Biochemist: The target is a DUF1667 domain-containing protein.

Its sequence is: MKKTHNYTCINCPLSCSLELTEEDGEVLEVRGADCKVGQKYAVEEFRNPRRTVSTTVRVQGGVLPLLPVVSAAPIPKALVREAVRTLAAVTVEAPVADGQVIYPDILGTGVDIIASRRLEAGVSG

The starting minibinder is: SRVEAYYNDYKVKVEGNKVEVEKLPRPVPLEVKMKGADDLIVVAIEDDNEFVFYYKSGKTIEVEIDDDGIPDVEIN

Folding the sequences together gives this model.
């Protein structure tokens, strides 16, 4: 059964709308791309979808016990669950700066996990 | 104990094993609010609209919200 997926190309200022048609995981056609970059982008996104990681890590000595963290860039979707499970075992010490690197190079992706907000130290810990 | 997790279009409130989901008027970044929840380890977003609450006991509460906003709750 043929399925259609829609993407917006991010590799040029034209932001072309792309329509990828596939059947059982085989790419049949990409429409809307005026150049090879757009066609390749749609195929790569379909075959290797990417997502931003959003989760929490534990905080020692902070005013709050959990810190929201986010990946600095999208990572392969297939790695998101493992990244979250890895980060669930992480504890950081307060204070935490907004944007502080919490876990560098998550799962060998080249992408850092950073704090999505600041978090101050508590009075005693 | 009470945990409220906000992410994207949804607020998920967990009180004990009771789960309530509310749709938000606009999407938000991940935020977690807690009261008396010393048994909670972390709150994770494991797939687009899947909230997972990890507890010290090894319990997990998984709340997966479909495109129509209908939650599917699994307590393990």
């Amino acid at each position: 059964m043929k399925k259609t997926h829609n993407y917006t190309c991010i590799n040029c200022p034209l932001s072309c709308s792309l329509e990828l048609t596939e059947e059982d995981g085989e790419v049949l056609e990409v429409r809307g791309a005026d150049c090879k970059v757009g066609q390749k982008y749609a195929v790569e996104e379909f075959r290797n979808p990417r997502r931003t990681v959003s989760t929490t890590v534990r905080v020692q000595g902070g005013v709050l016990p959990l810190l929201p963290v986010v990946s600095a860039a999208p990572i392969p979707k297939a790695l998101v669950r493992e990244a979250v499970r890895t980060l669930a075992a992480v504890t950081v010490e307060a204070p935490v700066a907004d944007g502080q690197v919490i876990y560098p190079d998550i799962l060998g992706t080249g992408v850092d996990i950073i704090a999505s907000r600041r978090l101050e130290a508590g009075v005693s810990g | 104990s009470r945990v409220e997790a906000y992410y994207n279009d949804y607020k998920v409130k967990v009180e004990g094993n009771k789960v309530e989901v509310e749709k938000l008027p606009r999407p938000v970044p991940l935020e977690v609010k807690m009261k008396g929840a010393d048994d909670l380890i972390v709150v994770a977003i494991e797939d687009d609209n899947e909230f997972v609450f990890y507890y010290k006991s090894g319990k997990t509460i998984e709340v997966e919200i479909d495109d129509d906003g209908i939650p599917d709750v699994e307590i393990n």

Structural biologist: All the structures and binding outcomes here are computed predictions, not measurements.

Biochemist: What happens with M34Y in the binder's fourth strand and E46F in its fifth?

Structural biologist: Computed binding stays about level, so the start remains the parent. M34 lies against the target's P65 and L66, while tyrosine keeps only P65. F46 trades a salt bridge to target R81 for packing against V80, R81 and V84 on that helix, and binder Y7 leaves target S54. Gains and losses may cancel.

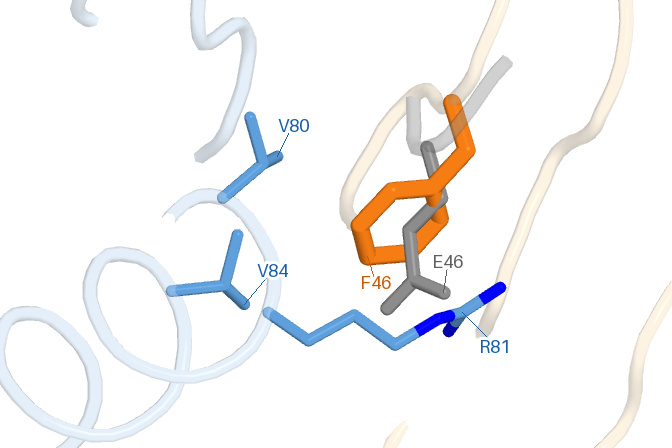
E46F beside target V80, R81 and V84, with the old binder laid onto the new pose, the old side chain gray, the new one orange and target residues blue. Only one of the repeated predictions is pictured each time, with dashes for its possible hydrogen bonds; a bond that most other predictions lack is treated as absent in the text.

Biochemist: And E31Y, in the fourth strand?

Structural biologist: Computed binding goes down sharply. The parent's glutamate forms a salt bridge with target R117, which neutral tyrosine cannot replace. That is a plausible cause, though the variant has no reliable placement to inspect.

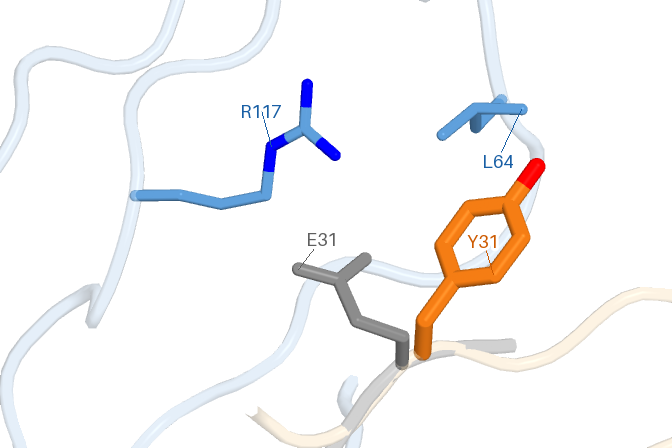
E31Y with target L64 and R117.

Biochemist: What about Y54L, in the binder's sixth strand?

Structural biologist: Computed binding goes up, and this variant becomes the parent. The tyrosine only grazes target R85, and leucine makes no consistent target contact. Elsewhere, binder L40 settles against target L66, so the benefit may be indirect.

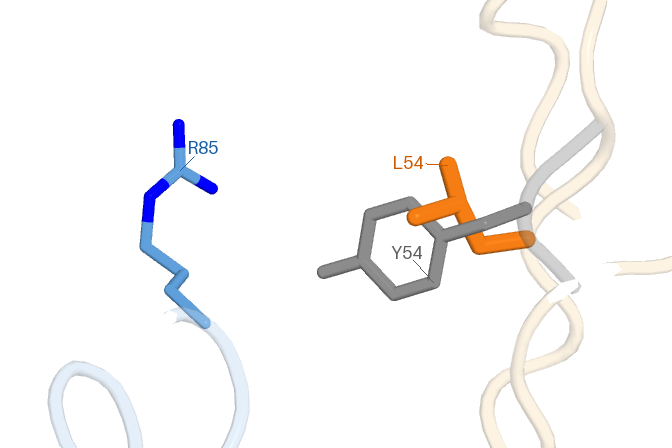
Y54L with target R85.

Biochemist: How does E31Y fare on this parent?

Structural biologist: Again computed binding goes far down. This time the tyrosine can be placed, and it merely brushes target R117. Both results suggest that this arginine needs a negatively charged partner.

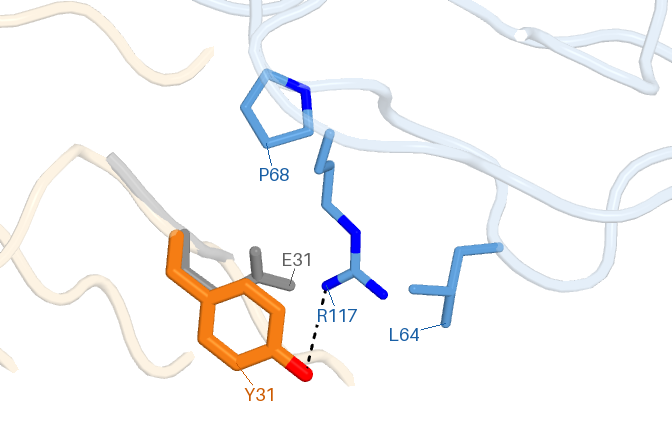
E31Y near target L64, P68 and R117.

Biochemist: Suppose E31I comes with D47V, in the loop after the fifth strand?

Structural biologist: The pair sends computed binding steeply down. Two salt bridges become impossible, E31 to target R117 and D47 to target K77, and no dependable bound arrangement emerges. Losing E31 might be enough, but the effects cannot be separated.

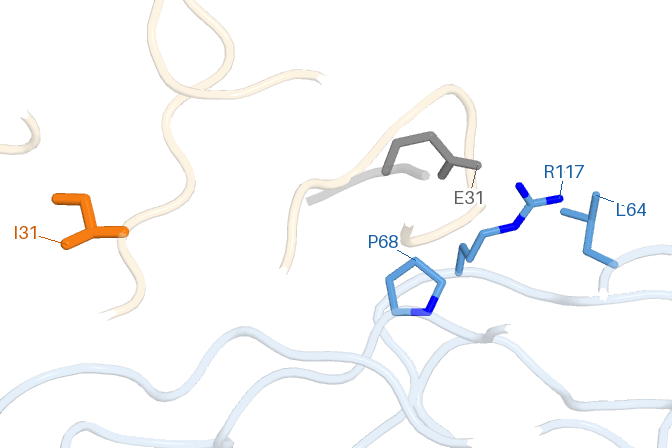
E31I with target L64, P68 and R117, the variant laid onto the parent's pose.

Biochemist: What does L30S do, in the loop before the fourth strand?

Structural biologist: It takes computed binding down a long way. Leucine nestles against target S54, T55 and P68, whereas with serine the binder's position is uncertain. A small polar side chain probably cannot fill that space or provide the same nonpolar packing.

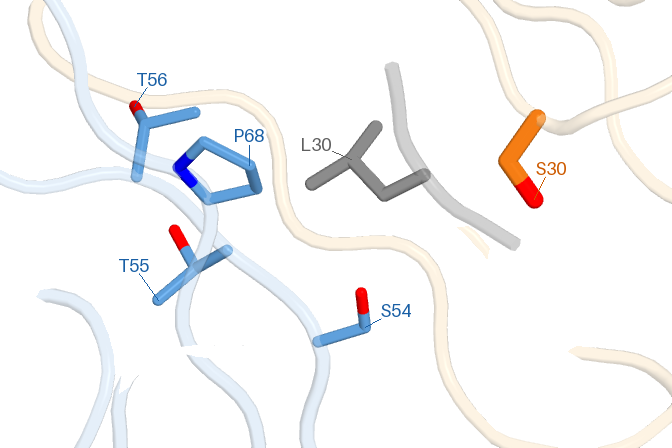
L30S among target S54, T55, T56 and P68.

Biochemist: And I45L, in the fifth strand?

Structural biologist: Computed binding goes down heavily. Yet leucine, like isoleucine, rests against target S54 and shares a backbone hydrogen bond with it. Binder D48 loses its salt bridge to target R51, while binder Y7 gains a hydrogen bond to target S54 and binder V42 meets target T56. These shifts don't readily explain so large a drop. Isoleucine's branch at the beta carbon favors strands, which may matter.

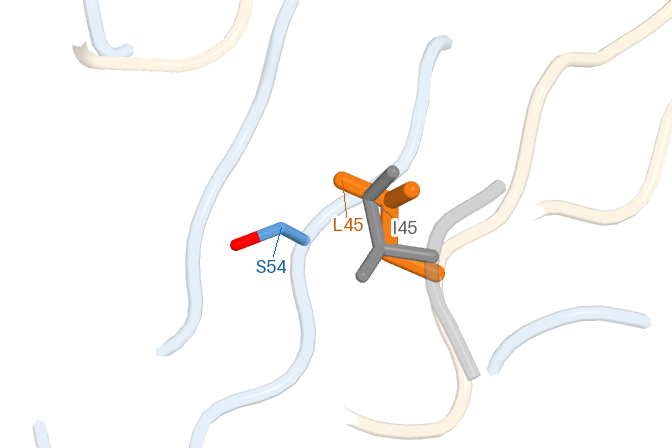
I45L beside target S54.

Biochemist: What about I45V together with the loop mutation R26H?

Structural biologist: Here computed binding goes down. Neither residue at binder position 26 holds a target contact. Valine keeps the backbone bond to target S54 but loses the packing. It is beta-branched too, but a carbon shorter, so reach may count as well, although R26H could contribute.

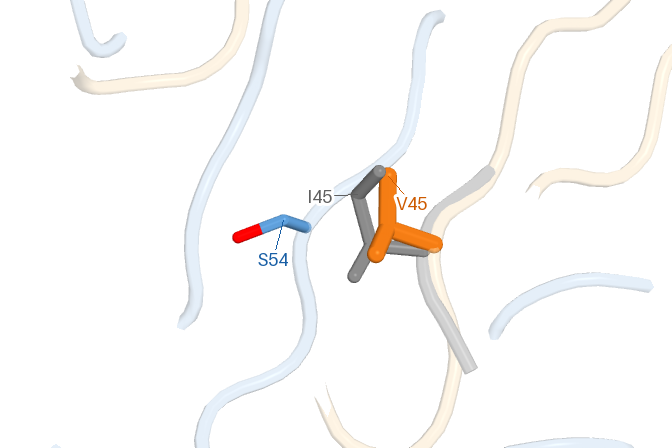
I45V beside target S54.

Biochemist: How do the neighboring mutations I45E and E46K behave?

Structural biologist: Computed binding goes down markedly. E45 keeps the backbone bond to target S54 without the packing, and K46 puts a positive charge near target R81, replacing a salt bridge. Binder L40 and D48 also lose their respective contacts with target L66 and R51. Given the other variants at position 45, losing isoleucine could suffice, so I can't blame the lysine.

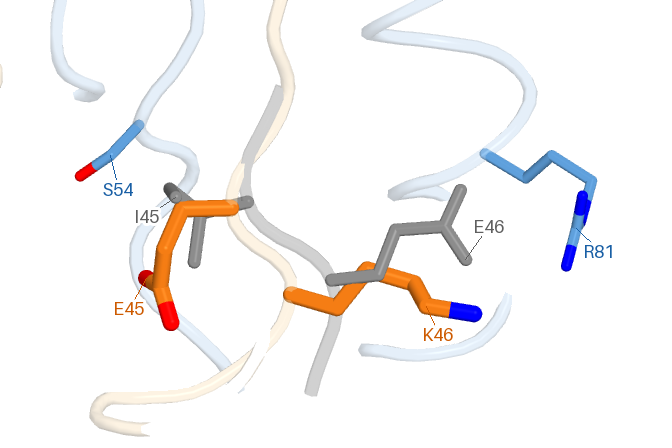
I45E and E46K with target S54 and R81.

Biochemist: What comes of L30F?

Structural biologist: With phenylalanine, computed binding goes down. The ring touches target S54, T55 and P68 just as leucine does, so the contacts give no explanation. Perhaps a bulky, flat ring fits this spot less well.

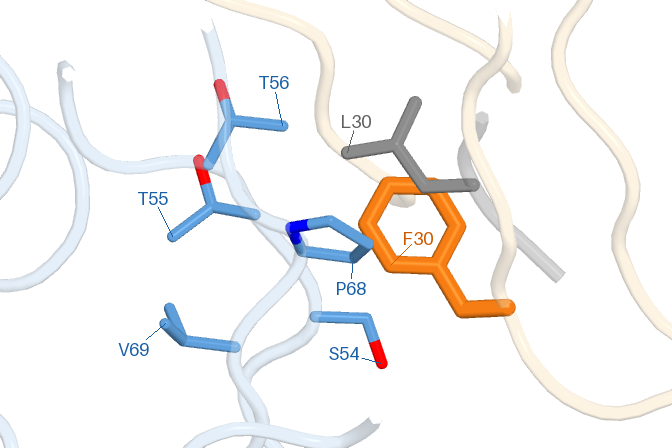
L30F among target S54, T55, T56, P68 and V69.

Biochemist: And L40M, in the loop before the fifth strand?

Structural biologist: That brings computed binding down. Leucine's contact with target L66 gives way to a backbone hydrogen bond with target R58. The more flexible methionine may cover L66 less well, with the new bond failing to compensate in this parent.

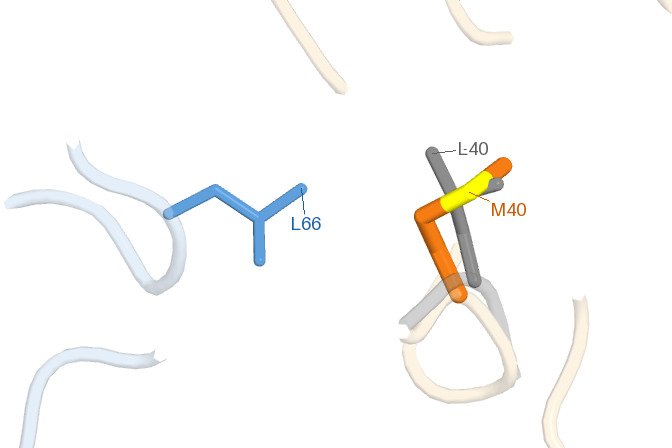
L40M next to target L66.

Biochemist: What happens with A44W in the fifth strand and L54R in the sixth?

Structural biologist: Computed binding goes up, and both mutations pass into the new parent. Alanine touches target T55 and V84, and tryptophan extends that reach to R81. Binder R54, like the leucine, has no lasting target contact. Binder V42 loses target A88, and binder D48 its bridge to target R51. The larger ring may bury more surface, but neither mutation can take the credit alone.

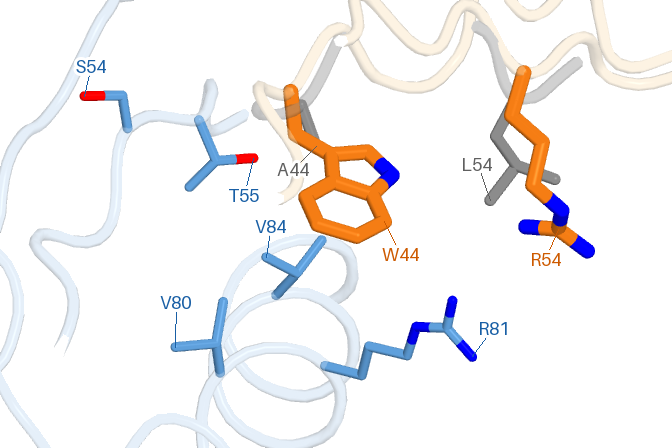
A44W and L54R with target S54, T55, V80, R81 and V84.

Biochemist: How about L30N with V43T, in the fifth strand?

Structural biologist: Computed binding goes down drastically, and the binder cannot be placed with confidence. In the parent, L30 sits against target S54 and T55, and binder V43 pairs its backbone with target T56. Threonine could in principle keep that pairing. The earlier serine makes me suspect the polar residue at position 30, though V43T may add to the loss.

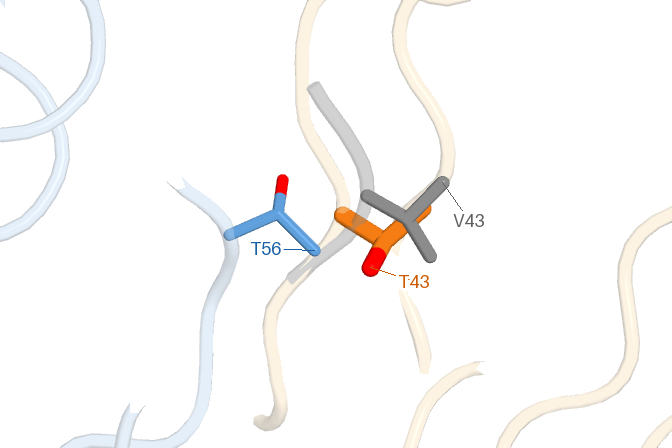
V43T beside target T56.

Biochemist: And V42Q, on the same strand?

Structural biologist: Up goes computed binding, making this the parent. Valine only skims target T55 and T56. Glutamine hydrogen-bonds to target T55 and the backbone of V84, and lies against V84 and A88. Its length and amide tip seem suited to linking the target's strand and helix. Binder D47 also gains a salt bridge to target R51, while binder R54 comes near the similarly charged target R85.

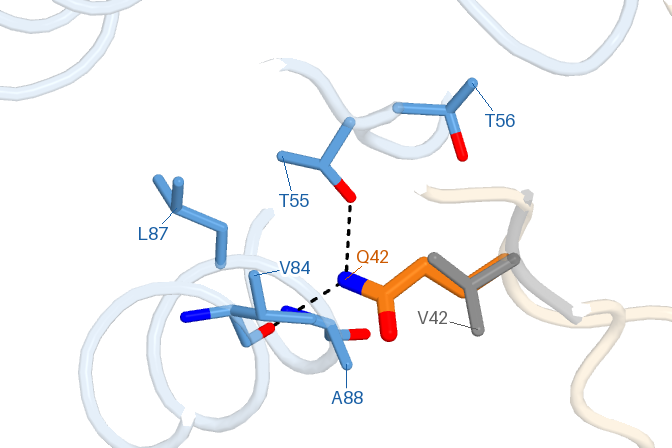
V42Q among target T55, T56, V84, L87 and A88.

Biochemist: What does W44A do here?

Structural biologist: Computed binding hardly moves, and the parent keeps W44. Alanine retains target V84 but gives up T55 and R81. Elsewhere, binder Y7, I41 and E46 gain packing against target S54, R58 and R81, respectively. Binder L30 and E31 lose packing against target P68 and R117, and binder D47 loses its bridge to target R51. Tryptophan looks dispensable here. The earlier gain may owe something to L54R, or Q42 may now make the ring redundant.

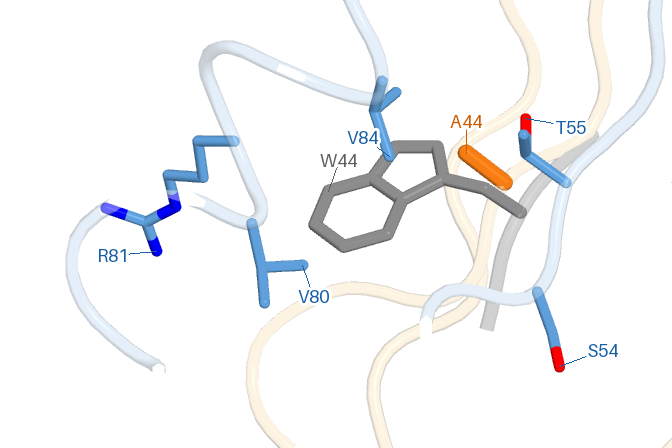
W44A with target S54, T55, V80, R81 and V84.

Biochemist: And L40M combined with E46R?

Structural biologist: Computed binding is essentially unchanged, so the parent stays. Methionine makes only glancing contact with target L66, R46 replaces the salt bridge to target R81 with a like charge, and binder W44 picks up target V80. Since L40M alone lowers computed binding in an earlier parent, either E46R or the changed surroundings may offset it. The bridge to R81 appears inessential.

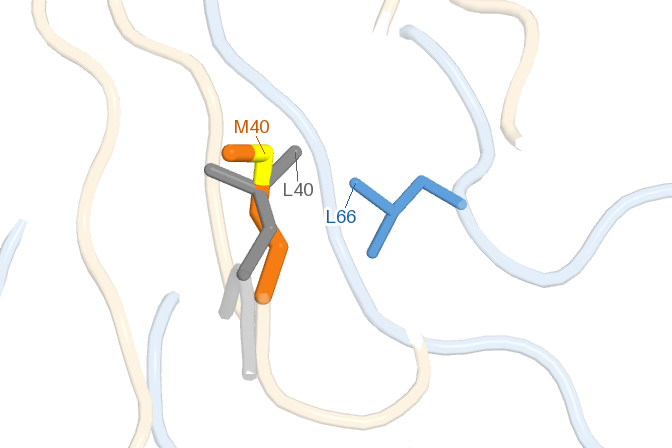
L40M beside target L66.

Biochemist: Which variant ranks highest overall?

Structural biologist: The one carrying V42Q, A44W and Y54R relative to the start, with computed binding far higher and a confidently predicted interface.

Its sequence is: SRVEAYYNDYKVKVEGNKVEVEKLPRPVPLEVKMKGADDLIQVWIEDDNEFVFRYKSGKTIEVEIDDDGIPDVEIN

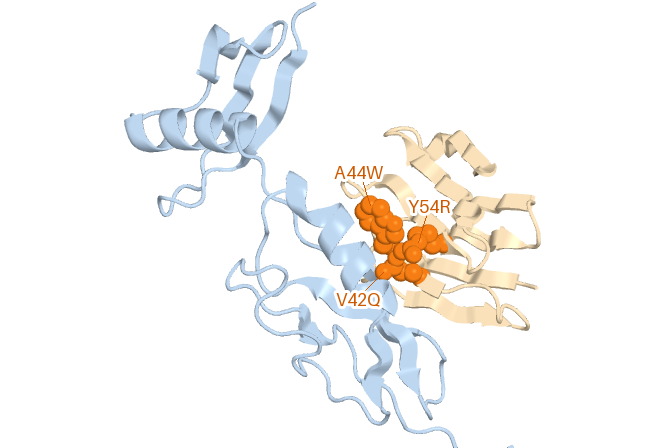
The whole final complex, with the target pale blue, the binder pale orange and side chains that differ from the start as orange spheres.

Biochemist: So what does this target want from a binder?

Structural biologist: The predictions favor a binder strand that pairs, through the backbones of V43 and I45, with target T56 and S54. They prefer isoleucine at 45, and glutamine at 42 to reach both target T55 and the helix at V84 and A88. Nearby, they favor glutamate at binder position 31 facing target R117, leucine at 30 against target S54, T55 and P68, and, less strictly, leucine at 40 against target L66.

Binder positions 44 and 46 look more tolerant, and replacing the binder's Y54 helps computed binding without a clear direct contact. The predictions argue against removing the charge at 31, putting a polar or aromatic residue at 30, or replacing I45, even with something as similar as leucine.